# Fitting a minibinder to a helical WXG100 surface

A long helical surface poses a mixed chemical problem. Its leucines and aromatic rings lie among serines, threonines and charged residues, so a partner has to cover nonpolar patches without stranding polar groups away from water. The target here was a WXG100 family type VII secretion target from Streptomyces, and the binder was a helical miniprotein of 91 residues.

Target sequence: MERGASLKELRDLAKLFGRSAGDLQTLITNLNSATSGSTGYWKGPKADQFRKDWEDARGTFSKWVDTLHDAQKSASTNADNIERAT

Starting binder: MDAIRKLKKMLRDLIEILKKKNVEGADELEEEINKTNDPMEMLILMIEMMMKFFEKYADPGPGANKVIEAMLEEVKEAYKRYKERYEEEKS

The predicted pose of the binder on its target:
């Protein structure tokens, strides 16, 4: 691969990770709002179990957002370092 | 890239949650995780795991829980968007 193609690839990855982090955060926010808002009209053991299970899973999904942001920063930093060195 | 390794670890952590909750399809999804190093494929797999998670709570009969169905529709829309992006980047 040409060095210029590597720089473009890193910039493209950073854009993917940034967009994906934003999209995932929005999705989690919407799902969490729907779950929280449902407590007023969706009750019972099944509802309680779903809310507990969602809370367990939400933590992992939120770590994905953090990981995507870290990946975005890493790709951007690598691209910046390559650009500065050339 | 260290980020790719972290993404795979997060996918595997989610697989363990799905297995613990007896969500169907977790073993098949785990096989797909082992096959991929493509970040877009990993993002699609993550969204698919979310779909499988919500499908466990969906009641498909006449008394289906509309809250769960609405949430599942949101996740299915995200899946469709990412699949479309993936196909565009392949061409």
């Amino acid at each position: 691969m040409e060095r210029g193609a590597s720089l473009k690839e890193l910039r493209d990855l950073a854009k993917l990770f940034g967009r994906s982090a934003g999209d995932l955060q929005t999705l989690i926010t919407n799902l969490n709002s729907a779950t929280s808002g449902s407590t007023g009209y969706w009750k019972g053991p099944k509802a309680d179990q779903f809310r507990k299970d969602w809370e367990d899973a939400r933590g992992t999904f939120s770590k994905w957002v953090d990981t995507l942001h870290d990946a975005q920063k890493s790709a951007s930093t690598n691209a910046d370092n390559i650009e500065r060195a050339t | 890239m260290d980020a790719i390794r972290k993404l795979k670890k997060m996918l595997r952590d989610l697989i363990e949650i799905l297995k613990k909750k007896n969500v169907e399809g977790a073993d098949e999804l785990e096989e797909e995780i082992n096959k991929t190093n493509d970040p877009m494929e990993m993002l699609i797999l993550m969204i698919e795991m979310m779909m499988k998670f919500f499908e466990k709570y969906a009641d498909p009969g006449p008394g289906a829980n509309k809250v769960i169905e609405a949430m599942l529709e949101e996740v299915k829309e995200a899946y469709k968007r990412y699949k479309e992006r993936y196909e565009e980047e392949k061409s």

All structures, and every shift in binding for better or worse, were computed and never checked by experiment. Each trial introduced mutations into the working design, meaning the best binder so far, and was compared with it.

## Trial 1: F53K/R85H

Binder F53, in helix 3, lay against target D53, W54 and A57, while R85, in helix 4, had no stable partner. The mutations brought a large predicted loss. No reliable bound structure emerged, so the cause is uncertain, but replacing an interface ring with a charged lysine is the likelier explanation.

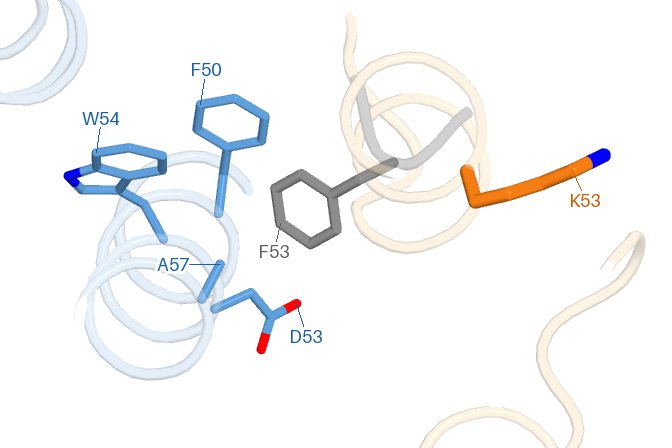
F53K near target F50, D53, W54 and A57, with the old side chain gray, the new one orange and target residues blue. Only one of the repeated predictions is pictured each time, with dashes for its possible hydrogen bonds; only those that persist from model to model count as bonds in the text.

## Trial 2: L14T/A58L

Binder L14, in helix 1, touched target F61, and the loop residue A58 made no lasting contact. This pair came out far ahead in the prediction and became the working design. T14 packed against target W64 and hydrogen-bonded to it, binder M50 also reached that ring, and L58 stayed off the target. A small hydroxyl-bearing side chain may suit the edge of the indole, although neither mutation was tested alone.

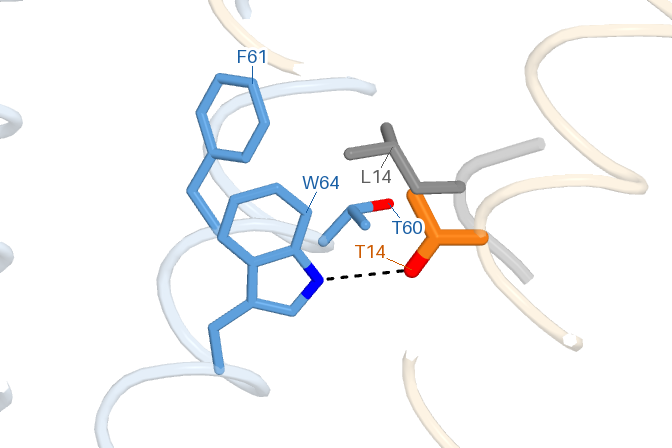
L14T beside target T60, F61 and W64.

## Trial 3: I68K/Y82K

In binder helix 4, I68 rested on target W42 and F50, and Y82 hydrogen-bonded to target S20 and D23. The lysines were predicted to weaken binding. K68 found no stable contact, and K82 kept only the bond to S20. Lysine probably covered the aromatic patch poorly, though the lost tyrosine contacts could also have mattered.

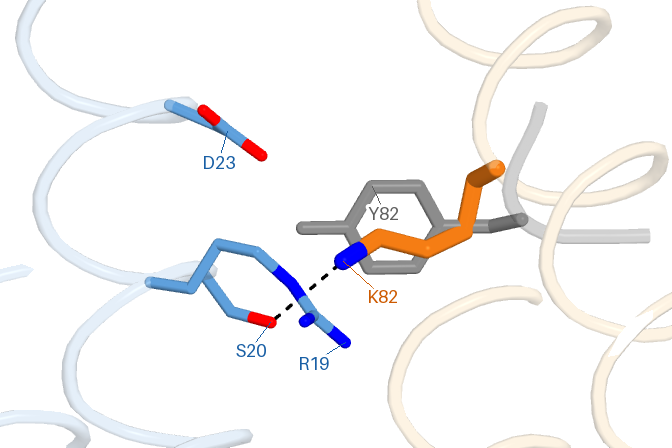
Y82K beside target R19, S20 and D23.

## Trial 4: V67L/M71Q

On the same helix, binder V67 touched target S38, Y41 and W42, while M71 touched target L31 and F50. The result was a predicted gain, and both mutations were carried forward. L67 met target A34 and W42. Q71 packed against target L31 and A34 and hydrogen-bonded to T35 and the L31 backbone, while binder E74 gained a bond to target N30. Glutamine plausibly helped by pairing with polar groups while retaining some of methionine's packing.

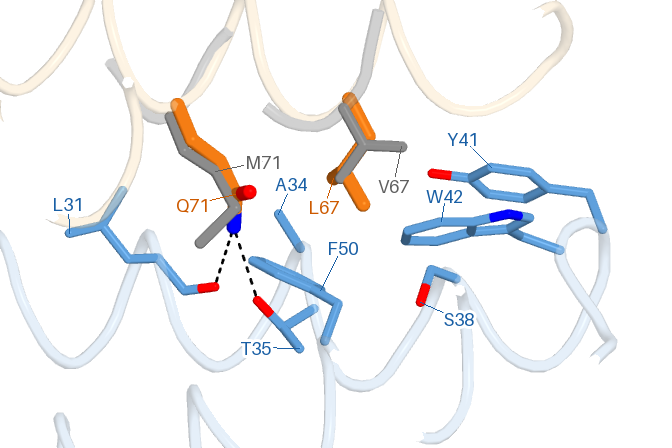
M71Q and V67L among target L31, A34, T35, S38, Y41, W42 and F50.

## Trial 5: M46Y/Q71W

Binder M46, in helix 3, leaned on target W64, and Q71 was bonded to target L31 and T35. The variant was predicted to bind far more weakly. Y46 reached target L24, F61 and W64 and bonded to the F61 backbone, but W71 lacked the glutamine's hydrogen bonds, and binder T14 and M49 no longer packed against W64. Either bulky ring may have disturbed the surrounding fit.

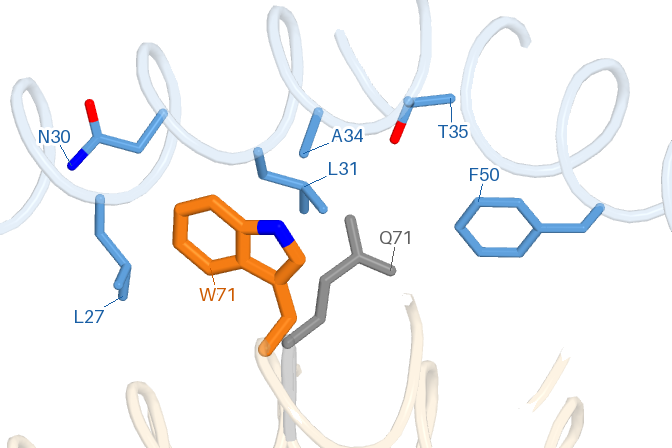
Q71W near target L27, N30, L31, A34, T35 and F50.

## Trial 6: I17Q/R85E

Binder I17, in helix 1, grazed target T60, and R85 sat near the similarly charged target R19. Predicted binding was essentially unchanged, so the working design stayed. Q17 hydrogen-bonded to T60 and E85 formed a salt bridge with R19, while binder K21 lost its bridge to target D53. These changes may have cancelled, or the new pairs may have offered little over contact with water.

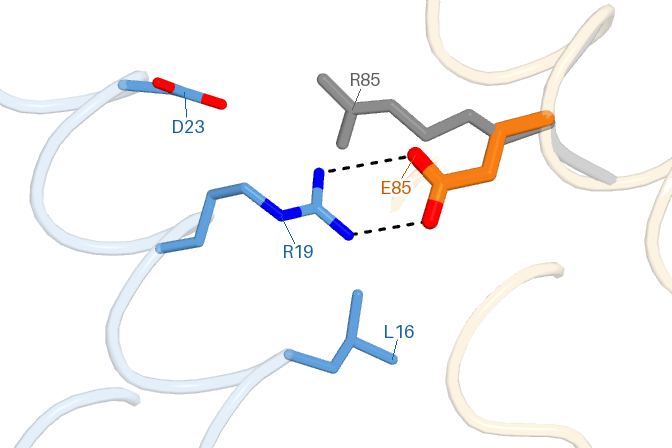
R85E beside target L16, R19 and D23.

## Trial 7: F53N/Q71L

Binder F53 covered target F50, D53, W54 and A57, and Q71 bonded to target L31 and T35. Together the mutations were predicted to be very harmful. N53 made no lasting contact, and L71 touched target L31 and F50 without hydrogen bonds. Losing the aromatic cover, the glutamine's bonds or both could explain the result.

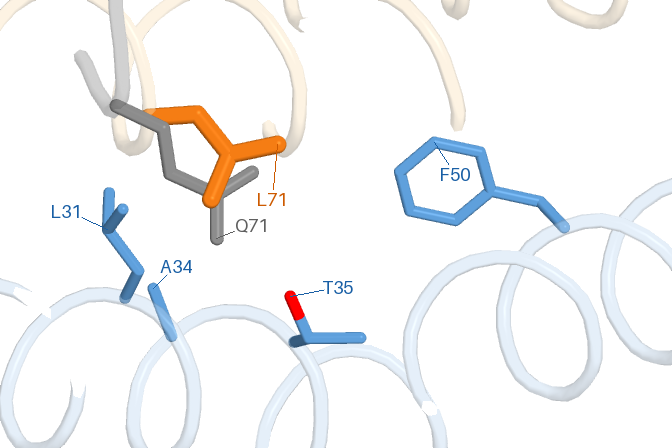
Q71L near target L31, A34, T35 and F50.

## Trial 8: M50W

Binder M50, in helix 3, nestled among target L24, L27, F61 and W64. This single mutation caused a large predicted loss. The tryptophan reached target L24, I28, L31, W54 and F61 but missed W64, which also lost its packing against binder T14 and M49. A flexible methionine apparently fitted where a rigid indole forced its neighbours to shift.

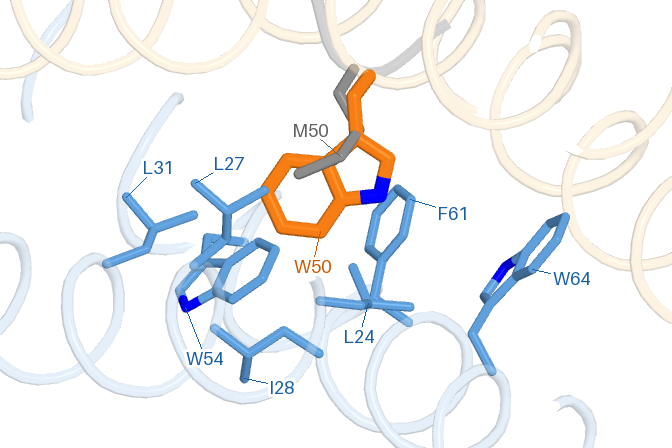
M50W among target L24, L27, I28, L31, W54, F61 and W64.

## Trial 9: P39W

At the start of helix 3, binder P39 touched target L13 and F17. Tryptophan was predicted to be harmless but offered no advantage and was not kept. It met the same partners, suggesting that this end of the interface had room for bulk but little use for it.

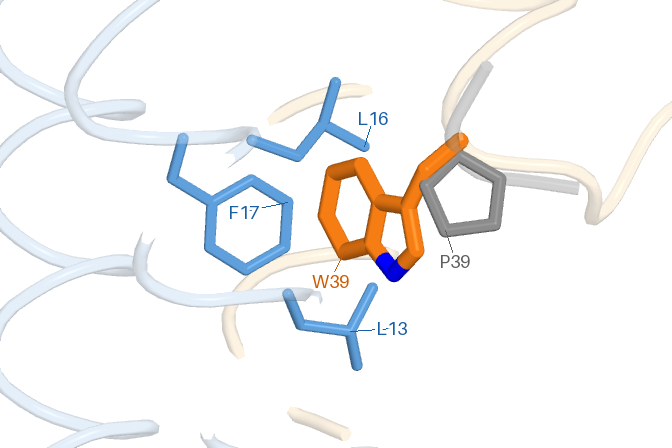
P39W beside target L13, L16 and F17.

## Trial 10: F54W

Binder F54, in helix 3, sat against target L31, F50 and W54. The variant came out far behind in the prediction. The new ring exchanged target F50 for F61, binder F53 also lost F50, and binder Q71 lost its bond to the target backbone. The larger ring probably did not fit this aromatic cluster without rearranging it.

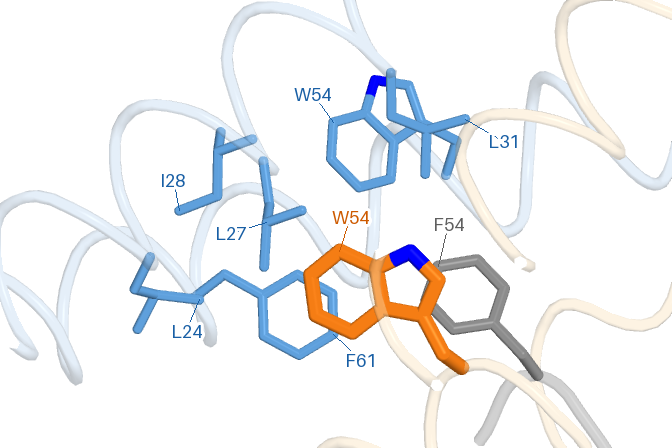
F54W near target L24, L27, I28, L31, W54 and F61, with the old binder laid onto the new pose.

## Trial 11: M10P

Binder M10, in helix 1, contacted target W64 and T67. Proline was predicted to strengthen binding and joined the working design. P10 touched only T67, but binder L11 now met W64, and T14 added packing against target F61 and a hydrogen bond to target T60. Proline usually destabilizes a helix, so this was unusual. Its compact ring or a local backbone adjustment may have let its neighbours settle closer.

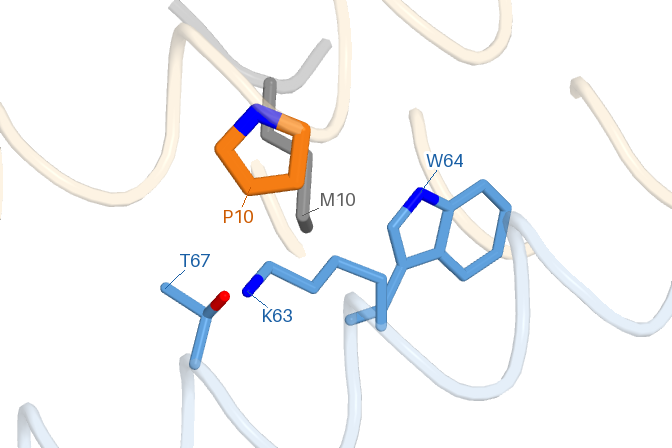
M10P beside target K63, W64 and T67.

## Trial 12: F54W/R85Q

Binder F54 still lay against target L31, F50 and W54, with R85 close to target R19. The pair was predicted to be harmful. The tryptophan kept the phenylalanine's partners, and Q85 brushed target L16. Once again, however, binder F53 lost target F50 and binder Q71 lost its backbone bond, which points to crowding by the larger ring.

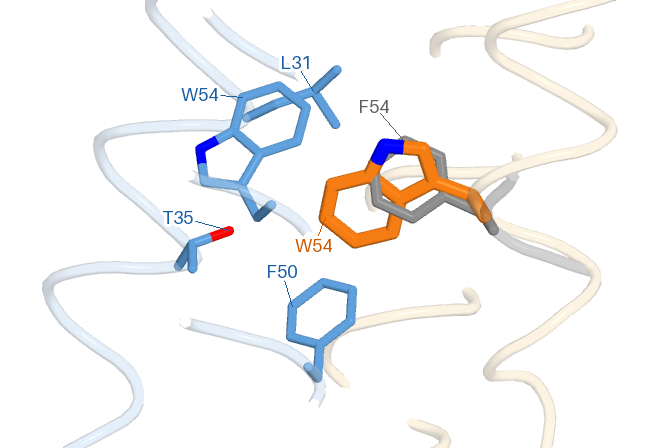
F54W among target L31, T35, F50 and W54.

## Trial 13: Y57F

Binder Y57, in helix 3, packed against target F50 and D53 and hydrogen-bonded to the aspartate. Removing its hydroxyl made no appreciable difference in the prediction, and the tyrosine stayed. F57 preserved the packing without the bond, suggesting that the hydroxyl contributed little.

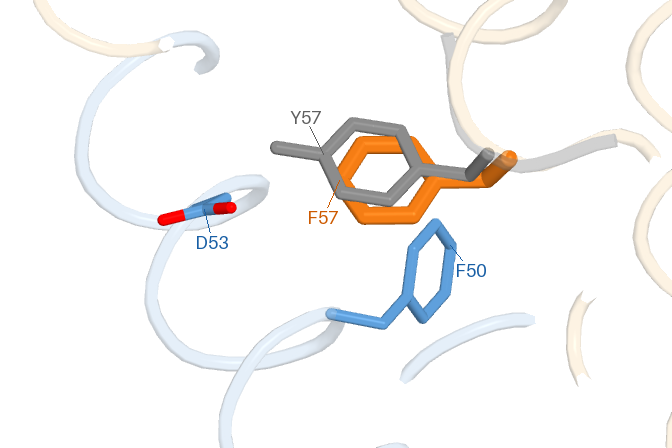
Y57F beside target F50 and D53.

## Trial 14: T14F/E74A

Binder T14 hydrogen-bonded to target T60 and W64 and touched F61, while E74, in helix 4, touched target L27 and bonded to N30. The variant was predicted to bind more weakly. F14 spread over target A57, T60, F61 and W64 without hydrogen bonds, A74 scarcely reached L27, and binder K21 lost its salt bridge to target D56. Broader nonpolar contact apparently failed to replace the lost polar interactions.

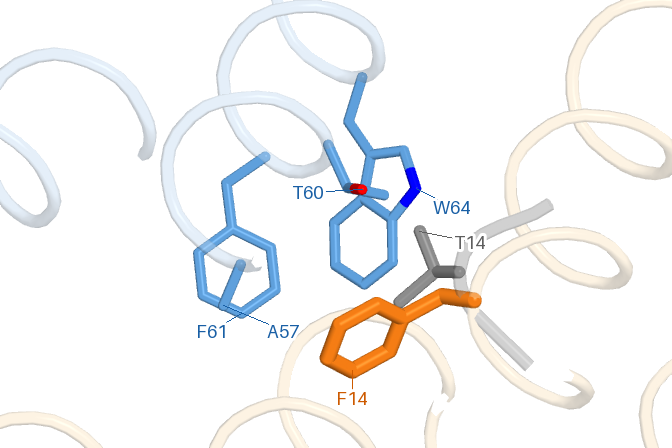
T14F near target A57, T60, F61 and W64.

## Trial 15: L67V/E74A

Binder L67 contacted target A34 and W42, and E74 contacted target L27 and N30. The pair came out level in the prediction and was not adopted. V67 returned to target S38, Y41 and W42, while A74 again only grazed L27. Unless their effects offset each other, neither mutation mattered much. By inference, M71Q drove the predicted gain in trial 4 and T14F the loss in trial 14.

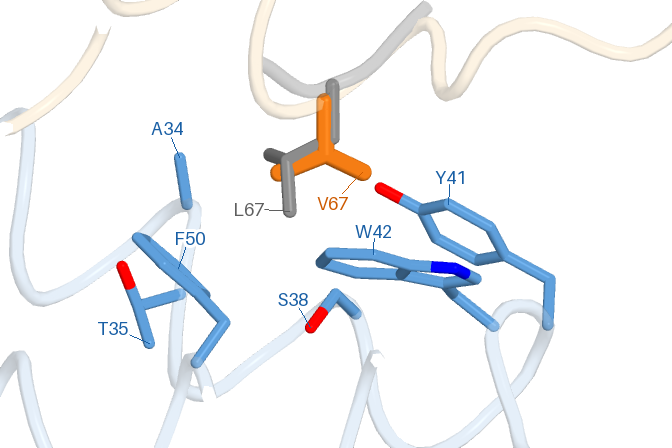
L67V among target A34, T35, S38, Y41, W42 and F50.

## Trial 16: K21E/Y57L

Binder K21, in helix 1, formed salt bridges with target D53 and D56, and Y57 lay against target F50 and D53. These mutations were predicted to weaken binding greatly, and the complex could not be modelled with confidence. Glutamate may have repelled the aspartates, or leucine may have been a poor substitute for the ring, but there were no dependable contacts to distinguish these causes.

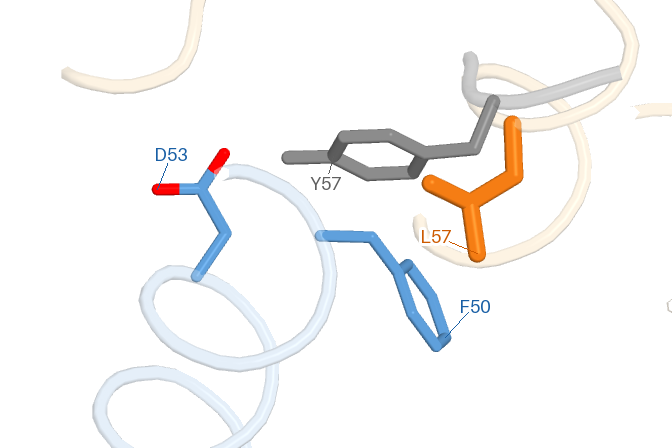
Y57L beside target F50 and D53, with the variant laid onto the earlier design's pose.

## Trial 17: K21N/L43V

Binder K21 paired with target D53 and D56, while L43, in helix 3, touched target L16, S20 and L68. Predicted binding stayed about the same, and the working design was retained. N21 touched D53 without a salt bridge, V43 kept only S20, and binder I17 picked up target D56 and A57. The salt bridges thus seemed dispensable, so their loss alone probably did not explain trial 16.

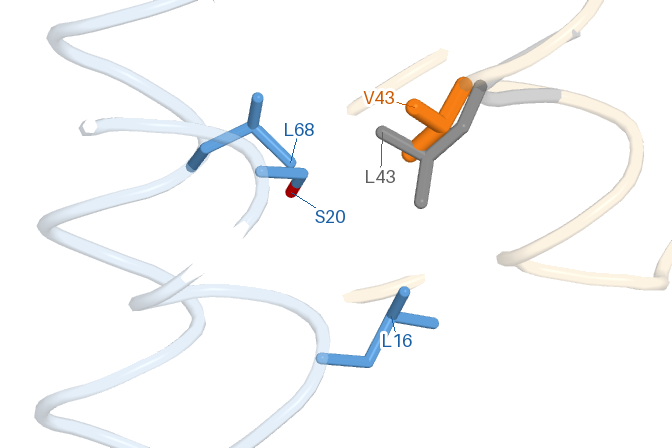
L43V near target L16, S20 and L68.

## The design with M10P/L14T/A58L/V67L/M71Q

The best design combined the mutations of trials 2, 4 and 11. It had a confidently modelled interface and was predicted to bind far more tightly than the starting binder.

Final binder: MDAIRKLKKPLRDTIEILKKKNVEGADELEEEINKTNDPMEMLILMIEMMMKFFEKYLDPGPGANKLIEAQLEEVKEAYKRYKERYEEEKS

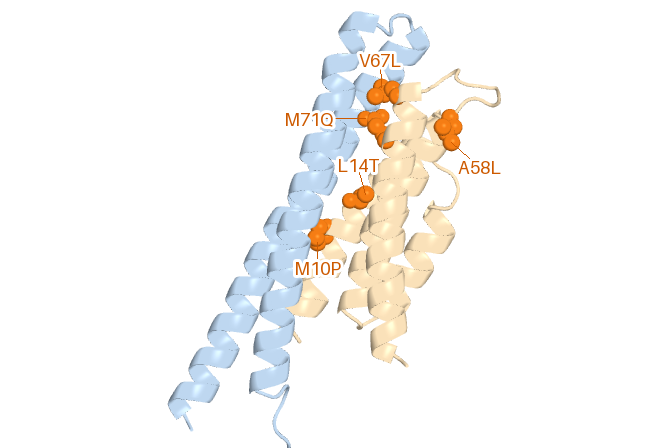
The whole final complex, with the target pale blue, the binder pale orange and side chains that differ from the start as orange spheres.

## What this target wants from a binder

The predictions favored a closely fitted nonpolar core on binder helix 3, with a flexible M50 against target L27, F61 and W64, and phenylalanines at binder positions 53 and 54 against target F50 and W54. Either tyrosine or phenylalanine served at binder position 57.

Beside that core, they favored neutral polar residues that both pack and hydrogen-bond: binder T14 at target T60 and W64, and binder Q71 at target L31 and T35, although each arrived with another mutation. Proline at binder position 10 was predicted to help on its own, probably for reasons specific to this helix. Binder I68 and Y82 fared better than a pair of lysines, whereas positions 17, 39, 43, 67, 74 and 85 each tolerated some change.

The clearest thing to avoid was tryptophan at binder position 50 or 54. Paired mutations also argued, less directly, against polar residues at 53, bulky rings at 14 and 46, nonpolar residues at 71, and an acid at 21 combined with loss of the ring at 57. Overall, the predictions favored side chains matched in size and polarity to their patch of the target over those that simply added bulk.